Binder substitutions against a Corynebacterium YbjN domain protein

The target is a YbjN domain-containing protein from Corynebacterium.

Target sequence: MTAENITPLSFERITALFDEMGWRYDVQDTGTVLRTGFSGIGMELKQLGSSIAIVTTVAVDTVTAARFDEVLSWVEQYNNDNAFPTATALLDPERDFTAFGAAYTLPGDWGYTDDQFIAHITSGIEGVVNAGRDFLTAFAPEIIERIDENL

Starting minibinder sequence: MNLEDLTLDELLELLREKAESFVIAEFPNDDGTFSVFVQVFPNDDDDDDDDEFFEFAQGYFTEKKLKR

A model of the two together, with the target as the first chain:
């Protein structure tokens, strides 16, 4: 075990990790947002000031605006049962969705070693994927099987 | 139709019309476009006329024409 350098968070550390792992991604905008998908869950990783956020949304054609109270109750229980990510219900009446949202934020004021950064980002991605898939399992269970067939 | 000119609302309307089901993640960009990640599941009995649309919609893309 050698002493590790603690370096600030940066968007470039995210892309370097994805390149090392061989994960596909697109860089959007001014190079501060990465878009990708894992296990059928689309997400973005973005730098917000000194922090990095991992965010997903999941909308399904069968989870309509009329189901908002049902999704909200499920999300409240999800947040009670899970330390991360933070889950939310997102009402979109114009498009007739109740979408699921989840976010994981890694604070960056003090930086991390490479091993710490990899562990946090990997756990954050896994957490967001698991949350999105848990939502689909609860509200669209037939879809999970079809997603896995396409992977 | 010209698939490259679709707005996000038009994409969603076509998905609801043509697909058996779909899942979408929508992310607005700073320039007013949208990035979307779509998993689309066609009906078993759909004819080949819709194959071009399903191929366009599946996966991850960013386009100016997906502006609101």
């Amino acid at each position: 075990m050698t002493a590790e350098n603690i370096t600030p968070l940066s968007f470039e550390r995210i892309t370097a990790l994805f390149d090392e792992m061989g994960w596909r991604y697109d860089v959007q905008d001014t190079g501060t947002v990465l878009r990708t998908g894992f296990s059928g869950i689309g997400m973005e990783l973005k730098q917000l000031g000194s922090s990095i956020a991992i965010v997903t949304t999941v909308a399904v054609d069968t989870v309509t605006a009329a189901r908002f109270d049902e999704v909200l109750s499920w999300v409240e229980q999800y947040n009670n049962d899970n330390a991360f990510p933070t889950a939310t219900a997102l009402l979109d009446p114009e498009r007739d969705f109740t979408a699921f949202g989840a976010a994981y934020t890694l604070p960056g004021d003090w930086g991390y070693t490479d091993d710490q950064f990899i562990a946090h980002i990997t756990s954050g991605i896994e957490g967001v994927v698991n949350a999105g898939r848990d939502f689909l399992t609860a509200f669209a269970p037939e879809i999970i099987e079809r997603i896995d067939e396409n992977l | 139709m010209n698939l490259e000119d679709l707005t996000l609302d038009e994409l969603l309307e076509l998905l609801r019309e043509k697909a058996e089901s779909f899942v979408i993640a929508e992310f607005p960009n700073d320039d007013g476009t949208f990035s979307v990640f779509v998993q689309v599941f066609p009906n078993d009995d759909d004819d080949d006329d819709d194959d071009e649309f399903f191929e366009f919609a599946q996966g991850y893309f960013t386009e100016k024409k997906l502006k609101r």

All structures and outcomes here come from computation, and none reflects a measured affinity.

1. Problem: What does R16→A, in the binder's first helix, do to the starting design, our initial parent? Solution: Predicted affinity is far lower. R16 hydrogen-bonds to the backbone of target R95 and D96 and leans against target F97. Alanine keeps no steady contact, probably because it is too short to reach them.

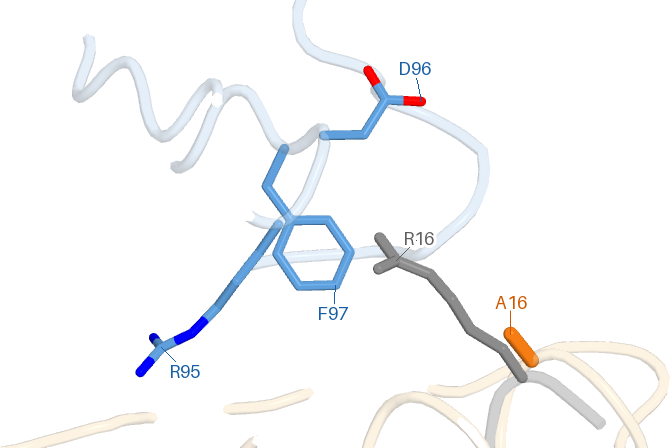
R16→A beside target R95, D96 and F97, with the old side chain gray, the new one orange and target residues blue. These views use one predicted model apiece and draw its polar contacts as dashes; the description keeps to bonds found in a majority of the models.

2. Problem: How does R16→S fare together with N29→S, in the binder's first strand? Solution: The design ranks far worse, and no reliable pose emerges. The substitutions remove both the R16 side chain and the asparagine that hydrogen-bonds to target R35, so their effects cannot be separated.

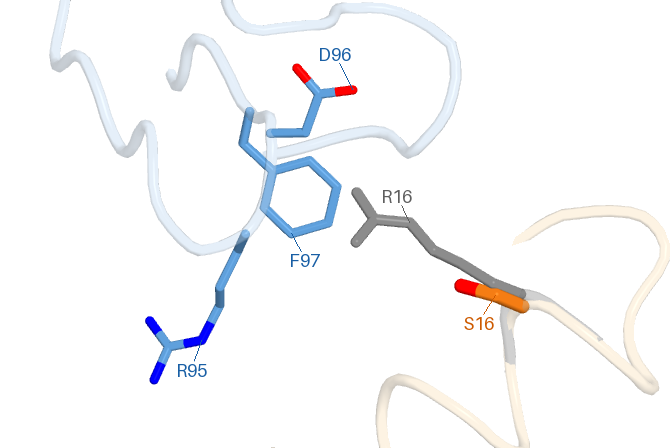
R16→S beside target R95, D96 and F97.

3. Problem: What follows from R16→N with Y60→V, in the third strand? Solution: The modelled interface deteriorates sharply. N16 gives up the arginine's contacts and only grazes target D61, while V60 loses the tyrosine's contact with target R35. Binder F27 and F37 also leave target G42. Either substitution could contribute.

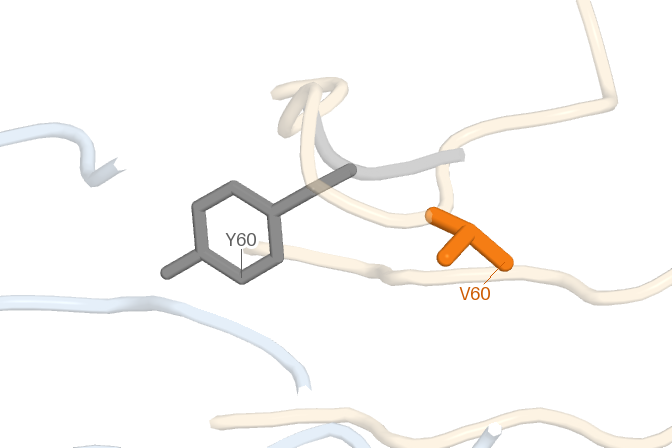
Y60→V, with the old binder overlaid on the new pose and no target residue near enough to draw.

4. Problem: What is the effect of F27→N, in the first strand? Solution: The predicted effect is strongly negative. The parent's ring lies against target R35, G42, M43 and E44. With a small polar amide there the pose becomes uncertain, suggesting that the ring anchors the binder.

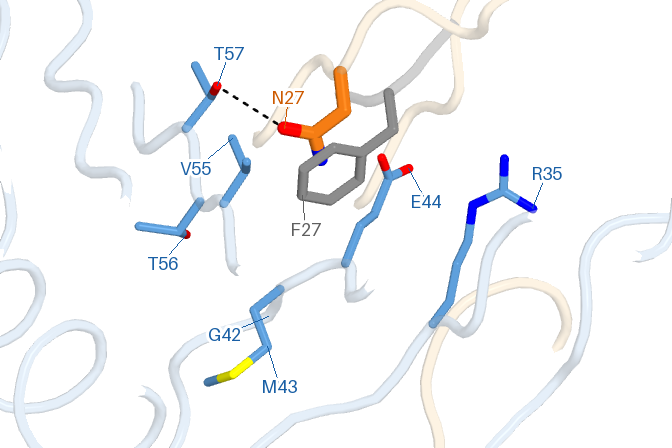
F27→N near target R35, G42, M43 and E44.

5. Problem: How does R16→Y perform alongside A25→Q, in the first strand? Solution: The ranking is essentially unchanged. Y16 lacks the arginine's hydrogen bonds but rests against target D61 and F97. Where A25 touches target G42, glutamine adds hydrogen bonds to target T56 and the backbone of G42 and T57. Tyrosine's bulk may suffice, or Q25 may offset a loss.

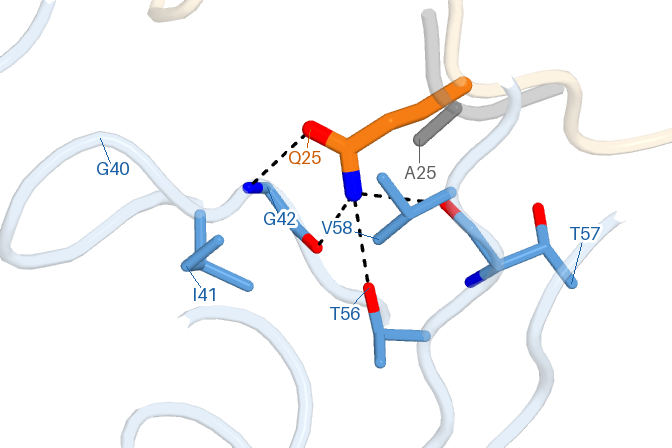
A25→Q near target G42, T56, T57 and V58.

6. Problem: What does F37→Y do in the second strand? Solution: Predicted affinity stays about level. The ring trades target G37, I41 and G42 for target R35, and binder F27 loses contact with G42. This patch apparently tolerates some rearrangement.

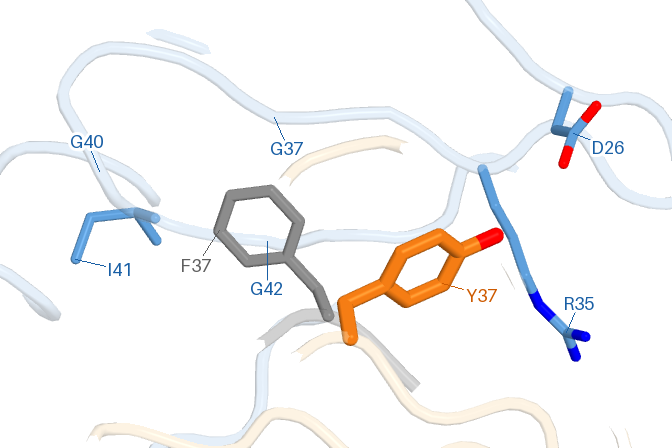
F37→Y near target R35, G37, I41 and G42.

7. Problem: What happens with S21→P, in the first strand? Solution: The design ranks far worse and has no dependable pose. Serine only brushes target D61 and I143, so lost contacts explain little. Proline restricts the backbone and lacks an amide hydrogen, and may distort the strand.

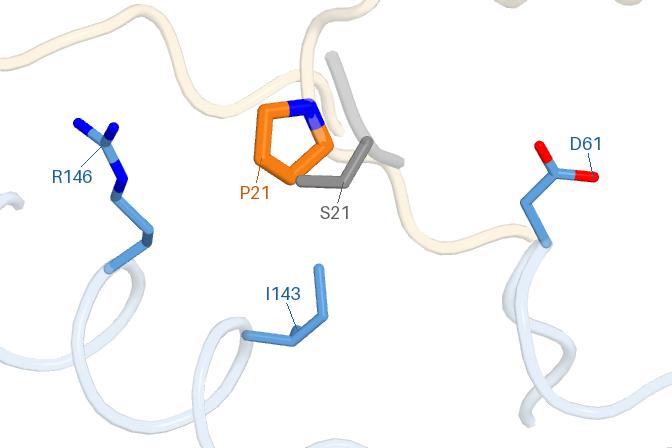
S21→P near target D61, I143 and R146.

8. Problem: How does Y60→S compare with the parent? Solution: The predicted effect is roughly neutral. Binder positions 60 and 35 both stop packing against target R35, so the tyrosine's contact seems dispensable. This also points to R16→N as the likelier cause in design 3, although valine is not tested alone.

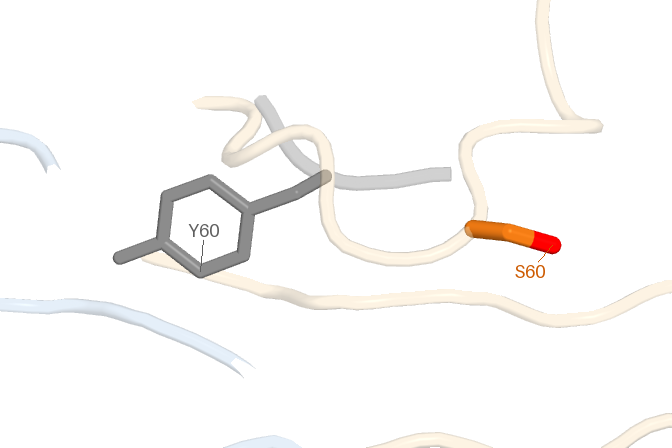
Y60→S, with the old binder overlaid on the new pose and no target residue within drawing range.

9. Problem: What about Y60→K? Solution: Predicted affinity is lower. Lysine finds no steady partner, and the pose shifts: binder I24 leaves target A59, and binder E26 loses its salt bridge to target R95. Since serine is tolerated, the added charge, perhaps repelled by target R35, is a likelier cause than the missing ring.

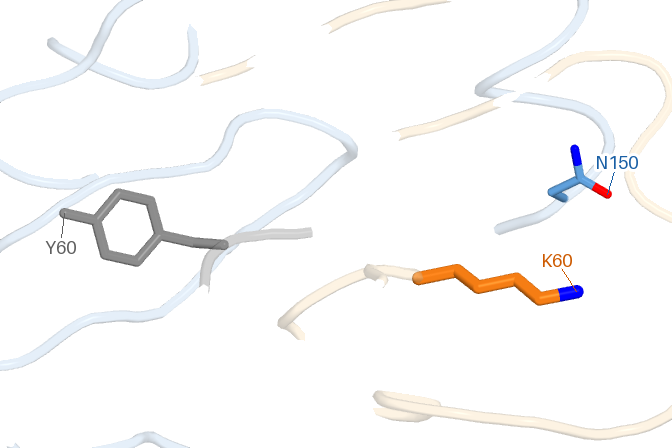
Y60→K, with the old binder overlaid on the new pose and target N150 drawn.

10. Problem: What comes of F22→M with F27→L, both in the first strand? Solution: The modelled interface deteriorates greatly, leaving no trustworthy pose. In the parent, F22 lies against target D61 and F97, and F27 covers the patch around target M43. Both replacements are hydrophobic, so shape or size may matter at one or both sites.

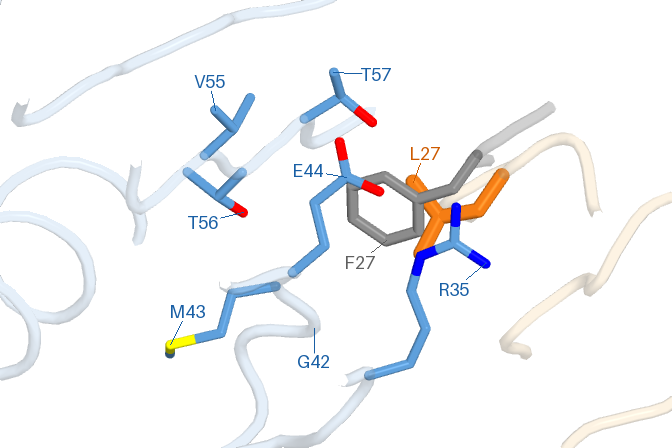
F27→L, with the variant overlaid on the earlier pose, near target R35, G42, M43 and E44.

11. Problem: How does E26→I, in the first strand, affect the design? Solution: The predicted effect is positive, and this design becomes the parent. Glutamate forms a salt bridge with target R95 but also sits near the like charge of target D92. Isoleucine drops both interactions and keeps the backbone hydrogen bond to target T57. Relief of repulsion, along with isoleucine's preference for strands, plausibly outweighs the lost bridge.

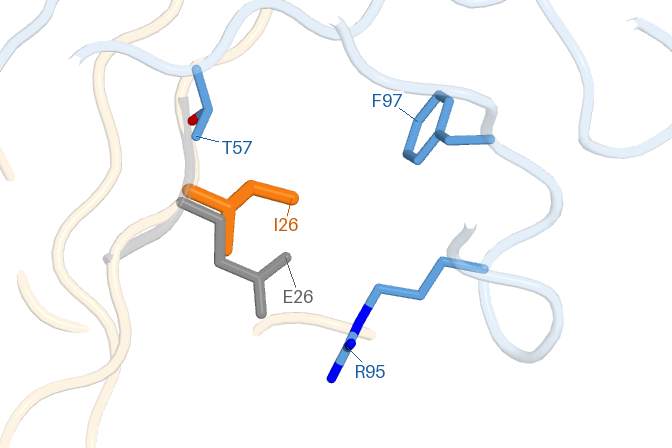
E26→I near target T57, R95 and F97.

12. Problem: What does F27→G do to this parent? Solution: Predicted affinity is far lower, with no well-defined pose. Glycine removes the ring that meets target R35, G42, M43, E44 and T56, and may loosen the strand too. As with asparagine, the result suggests a need for a broad nonpolar side chain.

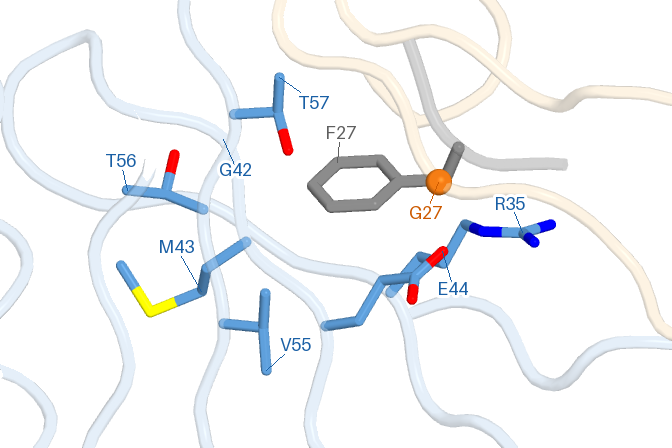
F27→G near target R35, G42, M43, E44 and T56.

13. Problem: What is the effect of F61→Y, in the third strand? Solution: The design ranks about the same. F61 touches target R35 and T36, whereas tyrosine holds no steady contact, and binder F27 also parts from R35. These contacts appear to contribute little.

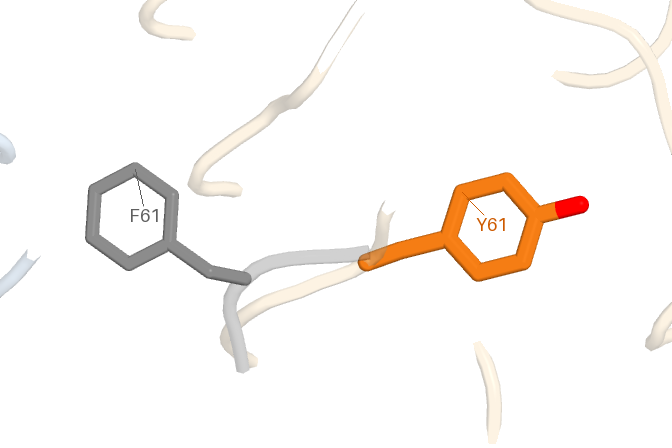
F61→Y, with the old binder overlaid on the new pose and no target residue close enough to show.

14. Problem: How does F34→H fare in the second strand? Solution: The modelled interface holds steady. Either ring only skims target R95, which probably explains why a more polar one makes little difference.

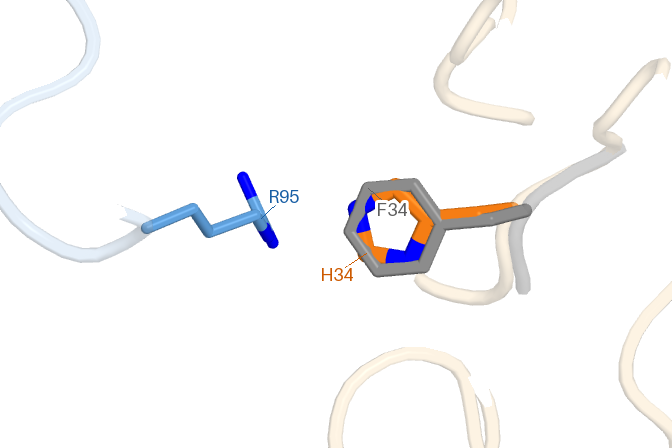
F34→H beside target R95.

15. Problem: What follows from I26→F with S35→M, in the second strand? Solution: Predicted affinity is lower. F26 keeps the backbone bond and reaches target F97, while M35 presses against target R35, which serine only grazes. However, binder A25 and F27 lose target G42, and F27 loses R35. The added bulk of either substitution may displace these neighbors.

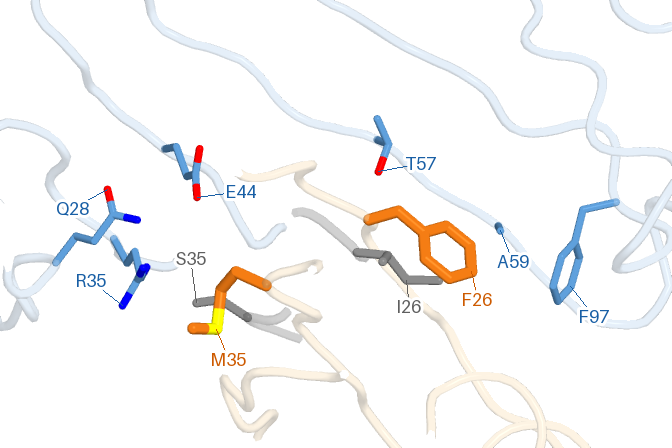
I26→F and S35→M near target R35, T57 and F97.

16. Problem: What does Q39→L do in the second strand? Solution: The predicted effect is negligible. Both side chains touch target G40 and I147, so the amide seems unnecessary. Elsewhere, binder R16 swaps target F97 for a salt bridge with target D61, without net benefit.

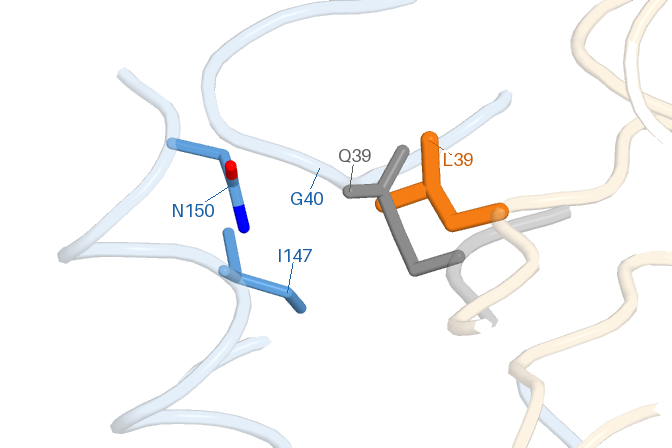
Q39→L near target G40, I147 and N150.

17. Problem: How does L12→Y, in the first helix, perform with I26→T? Solution: The design ranks far worse. Y12 still meets target R95 and F97, and T26 retains the backbone bond to target T57. Binder I24 loses target A59, while binder N29 gains a hydrogen bond to target Q28. These modest changes do not explain so large a drop or single out either substitution.

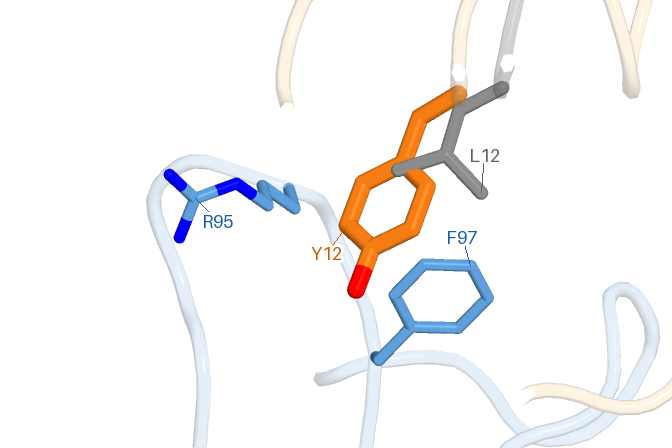
L12→Y beside target R95 and F97.

18. Problem: What comes of S21→T with N29→F? Solution: The modelled interface deteriorates. T21 stays against target I143 and adds a hydrogen bond to target D61. F29 replaces a hydrogen bond to target R35 with packing against R35 and Q28. Binder V23 and A25 lose target V60 and G42 respectively, so one or both substitutions may unseat the strand between them.

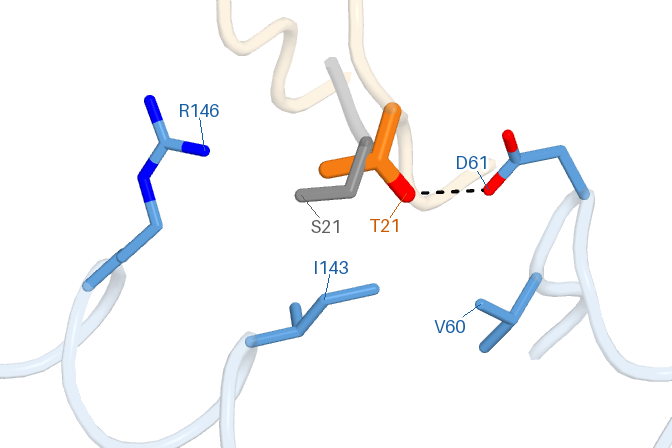
S21→T near target V60, D61, I143 and R146.

19. Problem: What is the effect of I24→L, in the first strand, with F37→V? Solution: Predicted affinity is higher, and both substitutions are kept. L24 preserves the backbone pairing with target A59, while its side chain moves from A59 to target F97. V37 retains only target G42 from the ring's contacts. Binder F27 gains target V55, and binder R16 exchanges F97 for a salt bridge with target D61. The pair may let the strands settle more snugly, but neither can be credited alone.

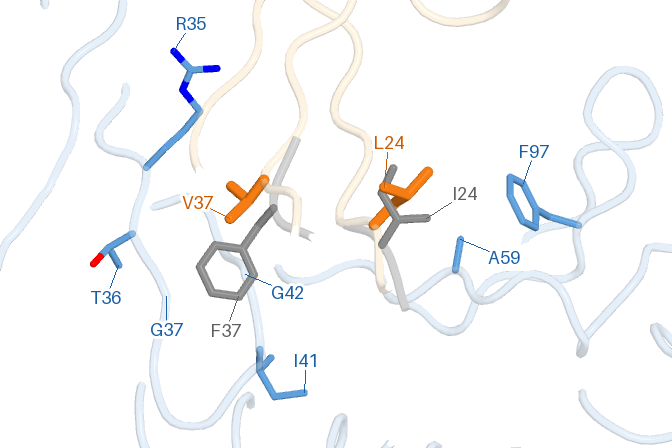
I24→L and F37→V near target G37, I41, G42, A59 and F97.

Design 19 is the best overall. Carrying I24→L, E26→I and F37→V, it ranks far better than the start and has a confidently predicted interface.

Final sequence: MNLEDLTLDELLELLREKAESFVLAIFPNDDGTFSVVVQVFPNDDDDDDDDEFFEFAQGYFTEKKLKR

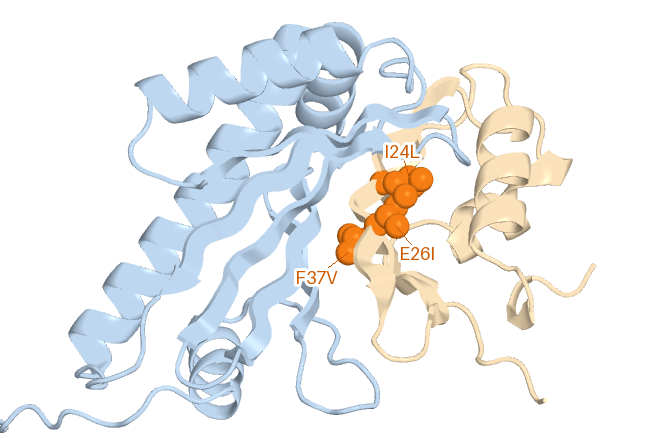
The final complex, with the target pale blue, the binder pale orange and side chains that differ from the start as orange spheres.

The predictions favor a binder whose first strand forms backbone hydrogen bonds with target A59 and T57 through positions 24 and 26. They favor phenylalanine at binder position 27, against target M43, E44, V55 and T56, and a long side chain at 16, where arginine reaches target D61 and the R95 backbone. Isoleucine is preferred to glutamate at 26, and L24 is favored in combination with V37. In the final model, binder L12, F22 and L24 surround target F97 with nonpolar groups, while binder D9 and E20 form salt bridges with target R95 and R146, though these two acids are untested.

Binder positions 34, 39 and 61 tolerate the substitutions tried, and 60 accepts serine. The predictions disfavor small residues at 16 or 27, proline at 21, lysine at 60, and the bulky pairing of F26 with M35.